Substitutions in a minibinder for an IS200-like transposase domain

The target is a bacterial transposase IS200-like domain-containing protein.

Target sequence: MRRDTVAVYIHLVWATWDRLPLITPPIERSLHRIIASEAQKMGCTLLALNSVPDHLHILVRMPATMSVAELVKRLKGVSSCFVNETLKPPQFFRWQGYYGAFSVSRWDVEQIMAYIRRQKEHHAAGDLIPELESVFEEVEIDQPPAGAQEAGDHGGS

Starting binder, the first template: DKEKKEIKKFIKFALEIAKELFKDGIPRKLVFYFESDSGKLYKAVVYIDYNGKIVLRLFKRKER

In silico complex, binder last:
Amino acid sequence: MRRDTVAVYIHLVWATWDRLPLITPPIERSLHRIIASEAQKMGCTLLALNSVPDHLHILVRMPATMSVAELVKRLKGVSSCFVNETLKPPQFFRWQGYYGAFSVSRWDVEQIMAYIRRQKEHHAAGDLIPELESVFEEVEIDQPPAGAQEAGDHGGS
Amino acid sequence: DKEKKEIKKFIKFALEIAKELFKDGIPRKLVFYFESDSGKLYKAVVYIDYNGKIVLRLFKRKER
């Protein structure tokens, strides 16, 4: 009898330093390859990866016991080092320090993969996202937010 | 100051991504994380409320 390892689907998104257009056509394919390779070494399955000049999206299946924060830190560190030391672009390559991480239900995986694969179409169509009313709230808590230390909680609370 | 500027960039990014995803009908609760250079942790939760407004809640540790 075989037991399946519990896995989660996580949509990751993060930006280049200062939103500079550092993900250029000459480096993009190699950048994607190194990110996919490192994710696979960590035991993840990379389901989708795409980028535009100033940010990228990843959909990954990972063990539920793996820290999302550590995965992100590792992928950023290895990829930025590879770009600077191996590809040697004319502009120094650096990631921004923040990221998004959203759990994806099994039923939404294909929708998210399609969204990620069409990322260049979304941004080529321009920034015609309507202004939506938004409400900003600050919430002070006694403990640091849980995301940097999470295990098994990939959707956040 | 510098940290306030970084938090503003973080919030702007979180809202941009959220608006894009919500336009495509993708899940309504999104979570973003930021660790500042000083080591402070921030979490942003973005969702659509009952009235169809986008809400961003920024969680940060109380300062003593």
């Amino acid at each position: 009898m075989r037991r399946d390892t519990v896995a989660v689907y996580i949509h990751l998104v993060w930006a280049t330093w200062d939103r500079l257009p550092l993900i250029t056509p000459p480096i993009e394919r190699s950048l994607h390859r190194i990110i996919a390779s490192e994710a696979q070494k960590m035991g993840c399955t990379l389901l989708a990866l795409n980028s535009v000049p100033d940010h990228l999206h990843i959909l990954v299946r990972m063990p539920a016991t793996m820290s999302v924060a550590e995965l992100v830190k590792r992928l950023k560190g290895v990829s930025s080092c590879f770009v600077n030391e191996t590809l040697k672009p004319p502009q120094f390559f650096r990631w921004q320090g923040y990221y998004g991480a959203f759990s994806v239900s099994r039923w939404d995986v294909e929708q998210i993969m399609a969204y990620i694969r069409r990322q260049k179409e979304h941004h080529a169509a321009g920034d015609l996202i309507p202004e939506l009313e938004s409400v900003f709230e600050e919430v002070e808590i006694d403990q640091p937010p849980a995301g940097a230390q999470e295990a098994g909680d990939h959707g956040g609370s | 100051d510098k940290e306030k500027k970084e938090i503003k960039k973080f919030i702007k990014f979180a809202l941009e991504i959220a608006k894009e995803l919500f336009k495509d009908g993708i899940p309504r609760k999104l979570v973003f994380y930021f660790e500042s250079d000083s080591g402070k942790l921030y979490k942003a939760v973005v969702y659509i409320d009952y009235n169809g407004k986008i809400v961003l809640r920024l969680f940060k540790r109380k300062e003593r």

All structures and binding effects here are computational predictions, not experimental measurements.

Binder loop residue I26 rests against target Q111, I112 and Y115, and L30, in the first strand, against target F102. Is the I26->L, L30->A variant predicted to be affinity-enhancing, affinity-reducing or neutral? Strongly affinity-reducing. No reliable binding arrangement emerges, perhaps because two neighboring hydrophobic contacts are reshaped at once.

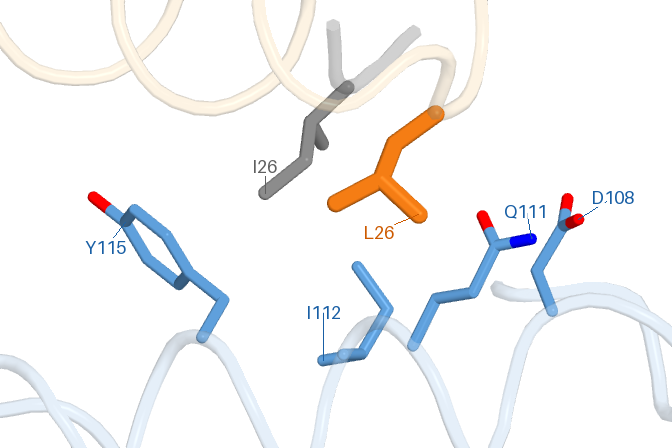
I26->L beside target D108, Q111, I112 and Y115, with the old side chain gray, the new one orange and the target blue. Only one of the repeated predictions is pictured each time, with dashes for its possible hydrogen bonds; the text counts only contacts that most of the models share.

In the binder's helix, E20 hydrogen-bonds to target Y115, Q119 and H123, L21 meets target H11, F102 and Y115, and D24 contacts target Q111, Y115 and H122. Second-strand L41 touches target P145. Would E20->Y, L21->V, D24->G, L41->Y make a stronger or weaker predicted binder? Much weaker, with no dependable placement. The bonding around target Y115 may be disrupted, and glycine tends to destabilize helices.

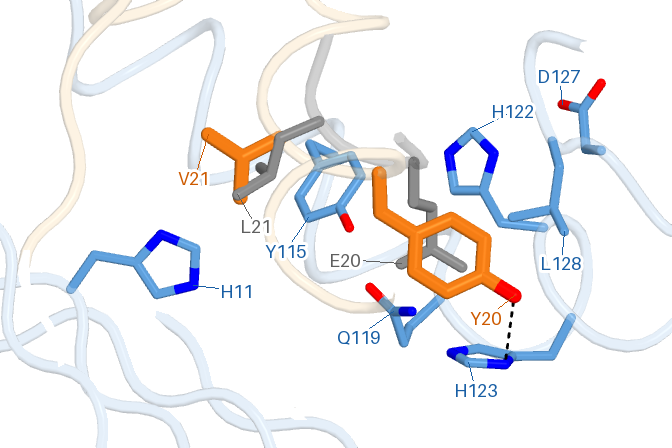
E20->Y and L21->V near target H11, Y115, Q119, H122 and H123.

Binder K60, in the third strand, forms a salt bridge with target E138 and backbone bonds with target V139 and I141. Is K60->V with L30->A, at the F102 contact, a predicted gain or loss? Seemingly a large loss. A30 still reaches target F102, but the binder shifts and V60 has no lasting contact. Losing a positive charge beside this acidic stretch may matter.

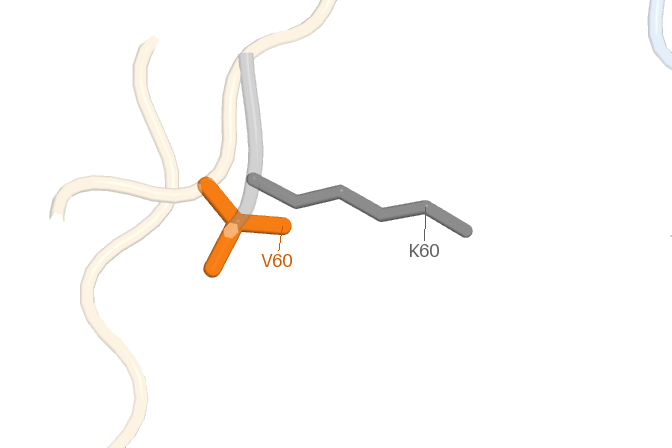
K60->V, with the old binder laid onto the new pose and no target residue close enough to draw.

Binder helix residue E16 pairs with target R19, and loop residue G25 grazes target Q111. In the third strand, I54 lies against target L132 and S134, and R61 against target Q143 and P144. Does E16->K, G25->S, I54->E, R61->Q do anything to predicted binding? Yes, it weakens it greatly, leaving the complex uncertain. Lysine could repel target R19, and glutamate seems ill suited to target L132.

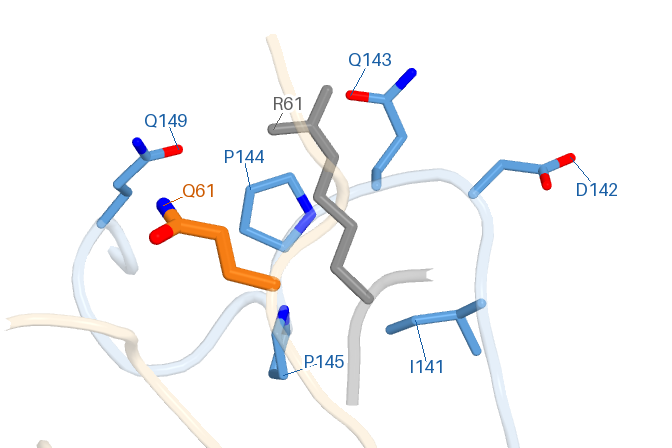
R61->Q near target D142, Q143 and P144, with the variant laid onto the earlier pose.

In the binder's helix, I11 touches target F136, while F13 nestles among target V13, W14, A15, R19, H55 and Y98. True or false: I11->F, F13->M changes predicted binding very little. False; it deteriorates sharply, and no convincing complex forms. That pocket may need an aromatic ring, though crowding by binder F11 is also possible.

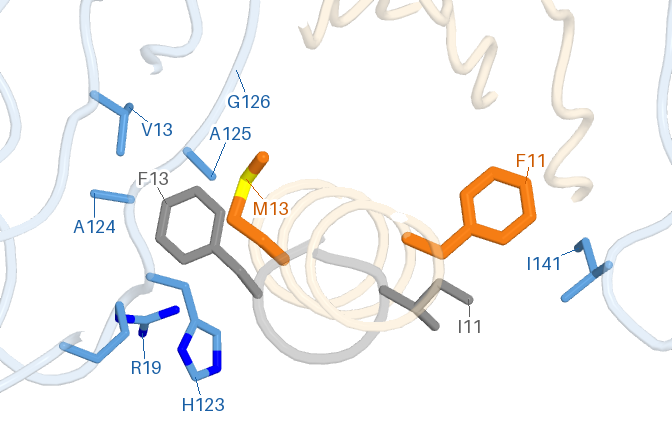
F13->M and I11->F, with target V13, R19, H123 and I141.

Binder helix residue L21 contacts target H11, F102 and Y115, and first-strand F34 contacts target Y98. How should L21->M, F34->L be classified for predicted affinity? Affinity-enhancing, and both substitutions enter the template. The partners are unchanged, so contacts alone do not explain the gain. Flexible methionine or smaller leucine may simply fit better.

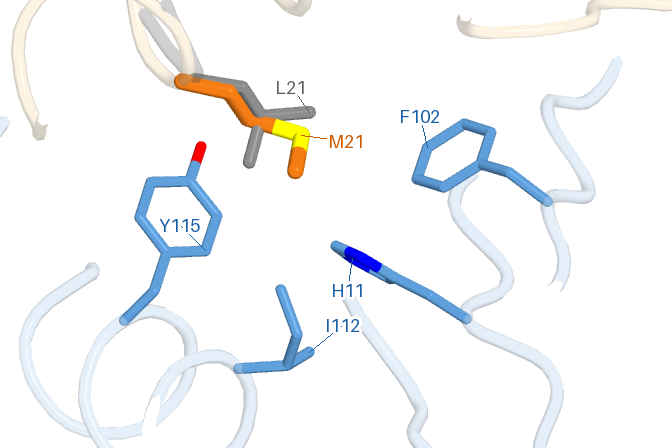
L21->M among target H11, F102, I112 and Y115.

Binder helix residue I17 meets target V13, H55 and H57. Along the third strand, V55 brushes target V135, L58 lies against target F136 and bonds to the neighboring backbone, and K60 pairs with target E138. Would I17->V, V55->A, L58->F, K60->Y be a stronger or weaker candidate? Far weaker, the prediction suggests. The binder moves, V17 retains only target V13, F58 skims target V139, and A55 and Y60 disengage. Disrupted strand pairing probably contributes.

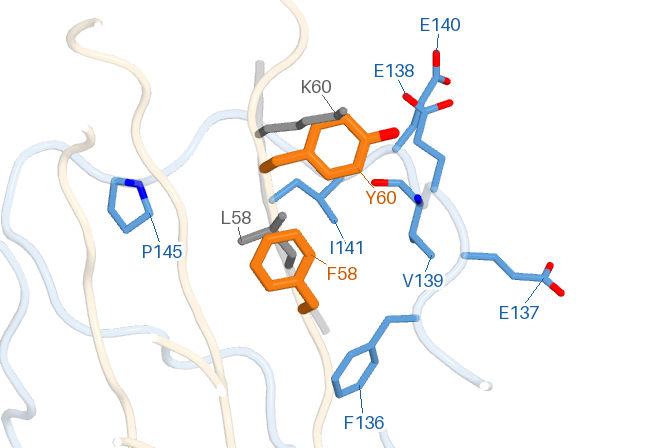
K60->Y and L58->F along target F136 through I141.

Binder first-strand V31 makes a backbone bond with target A101. Third-strand L56 does so with target V135 and E137 while touching target F136. Is V31->A, L56->D a predicted gain or loss? Apparently a heavy loss. A31 keeps its bond, but D56 loses contact as the binder shifts. Aspartate suits neither strands nor hydrophobic neighbors, making it the likelier cause.

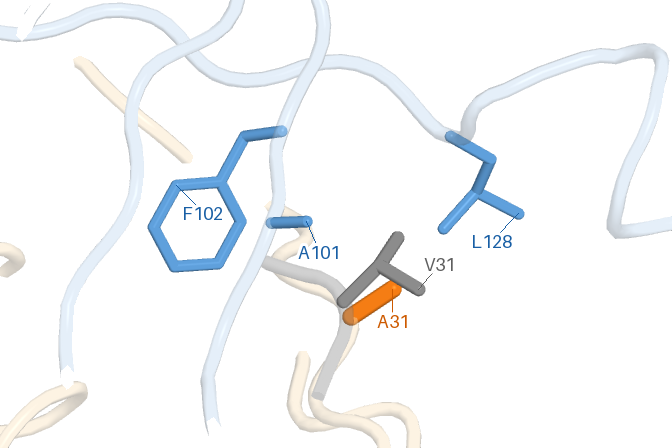
V31->A near target A101, F102 and L128, with the old binder laid onto the new pose.

Binder strand residues L30 and L56 touch target F102 and F136, respectively. Does L30->I, L56->I affect modelled binding at all? Yes, it weakens it severely. I30 keeps its partner, but I56 now meets target V139 without its former backbone bonds, and binder L58 moves along to target I141 and D142. The strand appears to slip, suggesting that leucine's shape matters as well as its hydrophobicity.

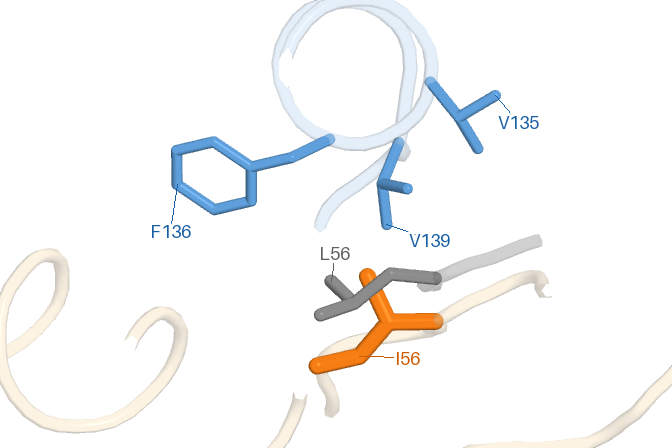
L56->I with target V135, F136 and V139.

Binder loop residue G25 bonds through the backbone to target Q111. In the strands, L34 touches target Y98, L58 target F136, and R61 target D142 through P144. True or false: G25->V, L34->H, L58->S, R61->Q leaves expected binding nearly unchanged. False; it falls steeply. In a displaced complex, V25 meets target Q111 and Y115 and H34 keeps target Y98, but S58 only grazes target I141 and Q61 lets go. The third strand again seems to lose its anchoring.

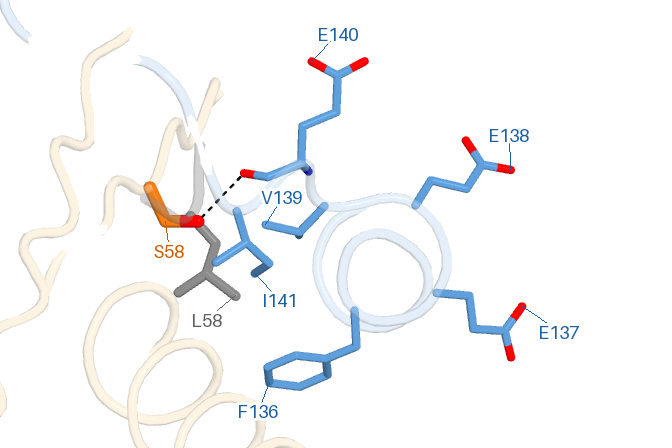
L58->S beside target F136 through I141.

Binder first-strand Y33 bonds to the backbone of target Y99 and touches target Y99, G147 and A148. Second-strand K43 touches target P145. Is Y33->F, K43->R computed to enhance affinity, reduce it or be neutral? About neutral, and the template stays. F33 keeps target Y99 and trades G147 and A148 for A101, while R43 makes no regular contact. The tyrosine hydroxyl and the P145 contact both look dispensable.

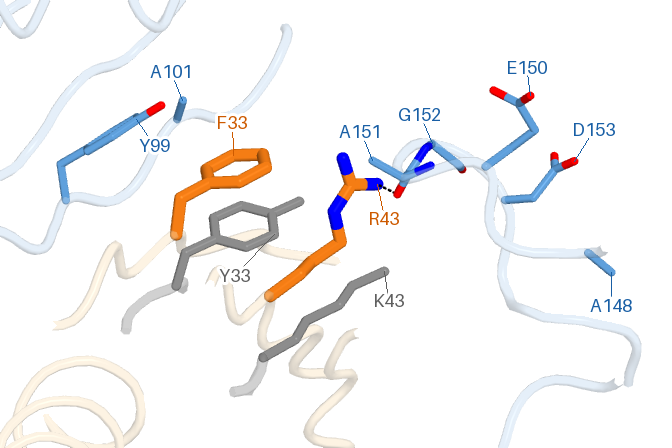
Y33->F and K43->R, with target Y99, A101 and A148.

In the binder's helix, K9 pairs with target D18, E20 hydrogen-bonds to target Y115 and H123, and D24 touches target Y115 and pairs with target R118. First-strand Y33 sits against target Y99. Would K9->E, E20->D, D24->Y, Y33->H make a stronger or weaker predicted binder? Stronger, and all four join the template. E9 gives up the salt bridge, D20 hydrogen-bonds to target Y115, Q119 and H122, Y24 leans on target Y115 and H122, and H33 retains target Y99. A shorter acid beside an aromatic ring may suit this target helix, but no substitution can be credited alone.

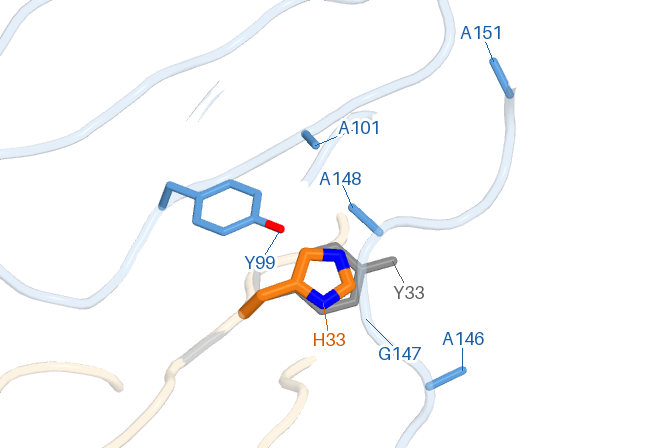
Y33->H near target Y99, A101, G147 and A148.

Binder helix residues E16 and K19 contact target R19 and I129, respectively. In the strands, L41 brushes target P144 and P145, and L56 holds target V135 through E137. Is E16->A, K19->Q, L41->M, L56->E a gain or loss in predicted binding? Seemingly a major loss. The binder repositions, A16 merely skims target L132, and the other three detach. The lost salt bridge and another leucine replacement at 56 could both contribute.

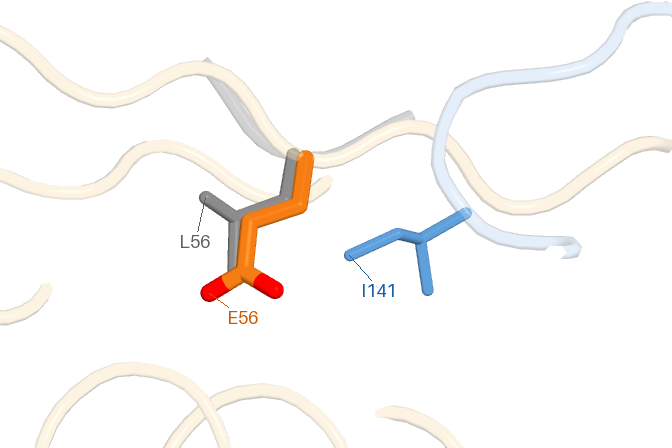
L56->E near target I141, with the old binder laid onto the new pose.

Binder second-strand K40 has no persistent target partner, while third-strand I54 touches target L132 and S134. Does K40->L, I54->V alter predicted binding? Yes, it weakens it, though not drastically. L40 remains unengaged, and V54 keeps its backbone bonds and target L132 but loses S134. Valine may underfill the site, although an indirect effect of L40 cannot be excluded.

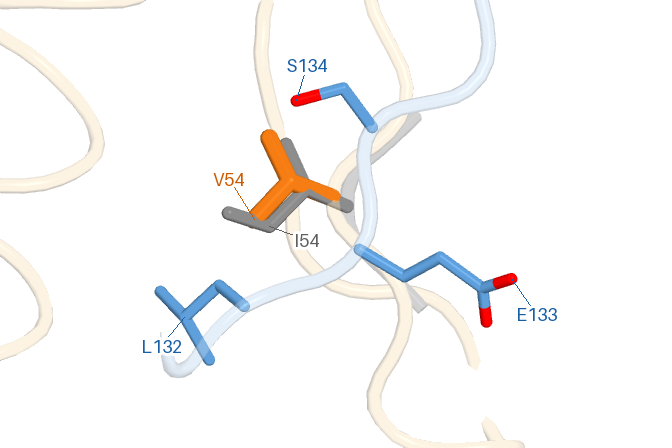
I54->V beside target L132, E133 and S134.

In the binder's helix, I17 touches target V13 and F102, and D20 bonds to target Y115, Q119 and H122. In the third strand, R57 pairs with target E137 and L58 bonds to the backbone of target E137 and V139. True or false: I17->Y, D20->S, R57->Y, L58->P hardly changes predicted binding. False; it deteriorates badly, with no trustworthy placement. Proline cannot donate a backbone hydrogen bond, and tyrosine may overcrowd position 17.

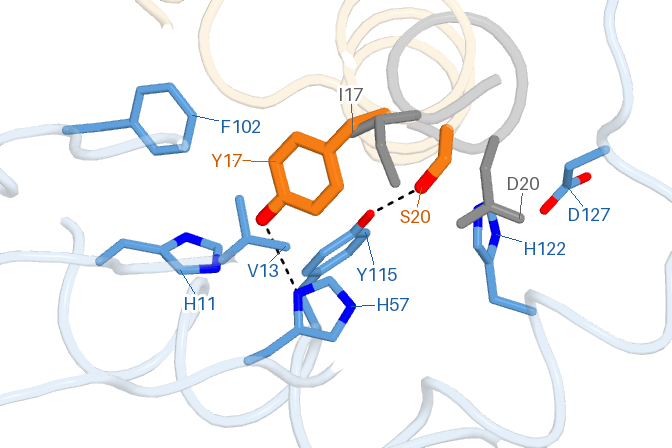
I17->Y and D20->S near target V13, F102, Y115 and H122.

Binder helix residue F13 fills the pocket by target W14, and Y24 contacts target Y115 and H122. Loop residue G25 brushes target Q111 and Y115, and third-strand R57 pairs with target E137. How does F13->V, Y24->H, G25->K, R57->N classify for predicted affinity? Strongly affinity-reducing, with the complex left unresolved. Losing the ring at 13 and the charge at 57 are plausible causes.

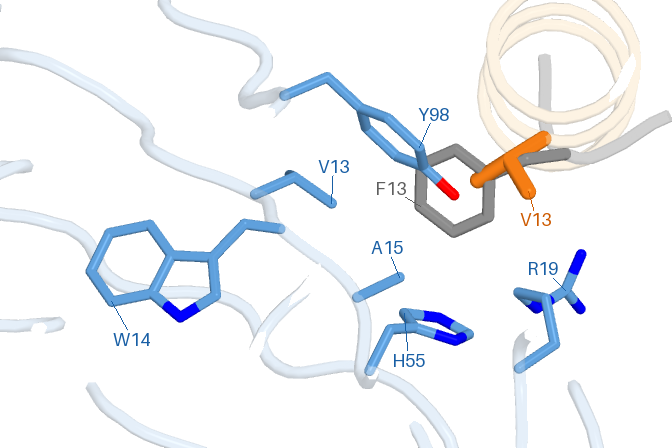
F13->V among target V13, W14, A15, R19, H55 and Y98.

The best design carries K9->E, E20->D, L21->M, D24->Y, Y33->H and F34->L. It is predicted to bind far better than the start, with a confidently modelled interface.

Final binder: DKEKKEIKEFIKFALEIAKDMFKYGIPRKLVFHLESDSGKLYKAVVYIDYNGKIVLRLFKRKER

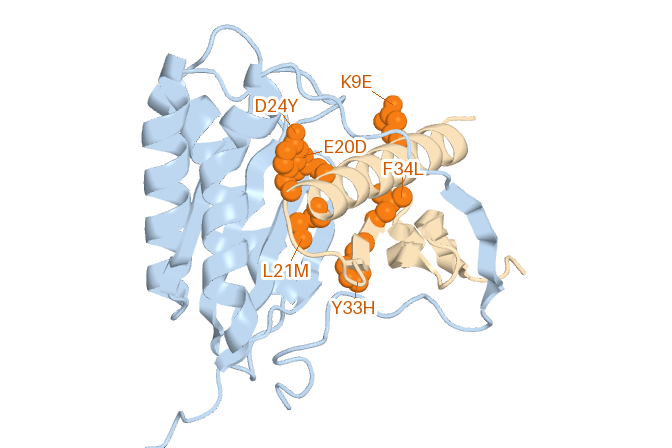
The final complex, with the target pale blue, the binder pale orange and the changed side chains as orange spheres.

Because substitutions came in groups, individual preferences remain inferences. On the binder's helix, the predictions favor aromatic F13 in the pocket by target W14, hydrophobic I17 and M21 near target V13 and H11, acidic E16 opposite target R19, and D20 with Y24 against target Y115 and H122. The first strand appears to need backbone pairing with target Y99 and A101, flanked by hydrophobic L30, F32 and L34, while position 33 accepts several rings.

On the third strand, the predictions favor unbroken pairing with target E133 through I141: isoleucine at 54, leucines at 56 and 58 against target F136, and basic R57 and K60 facing target E137 and E138. They argue against acids or proline at those hydrophobic positions, against removing the ring at 13, and even against conservative replacements that might shift this strand out of register.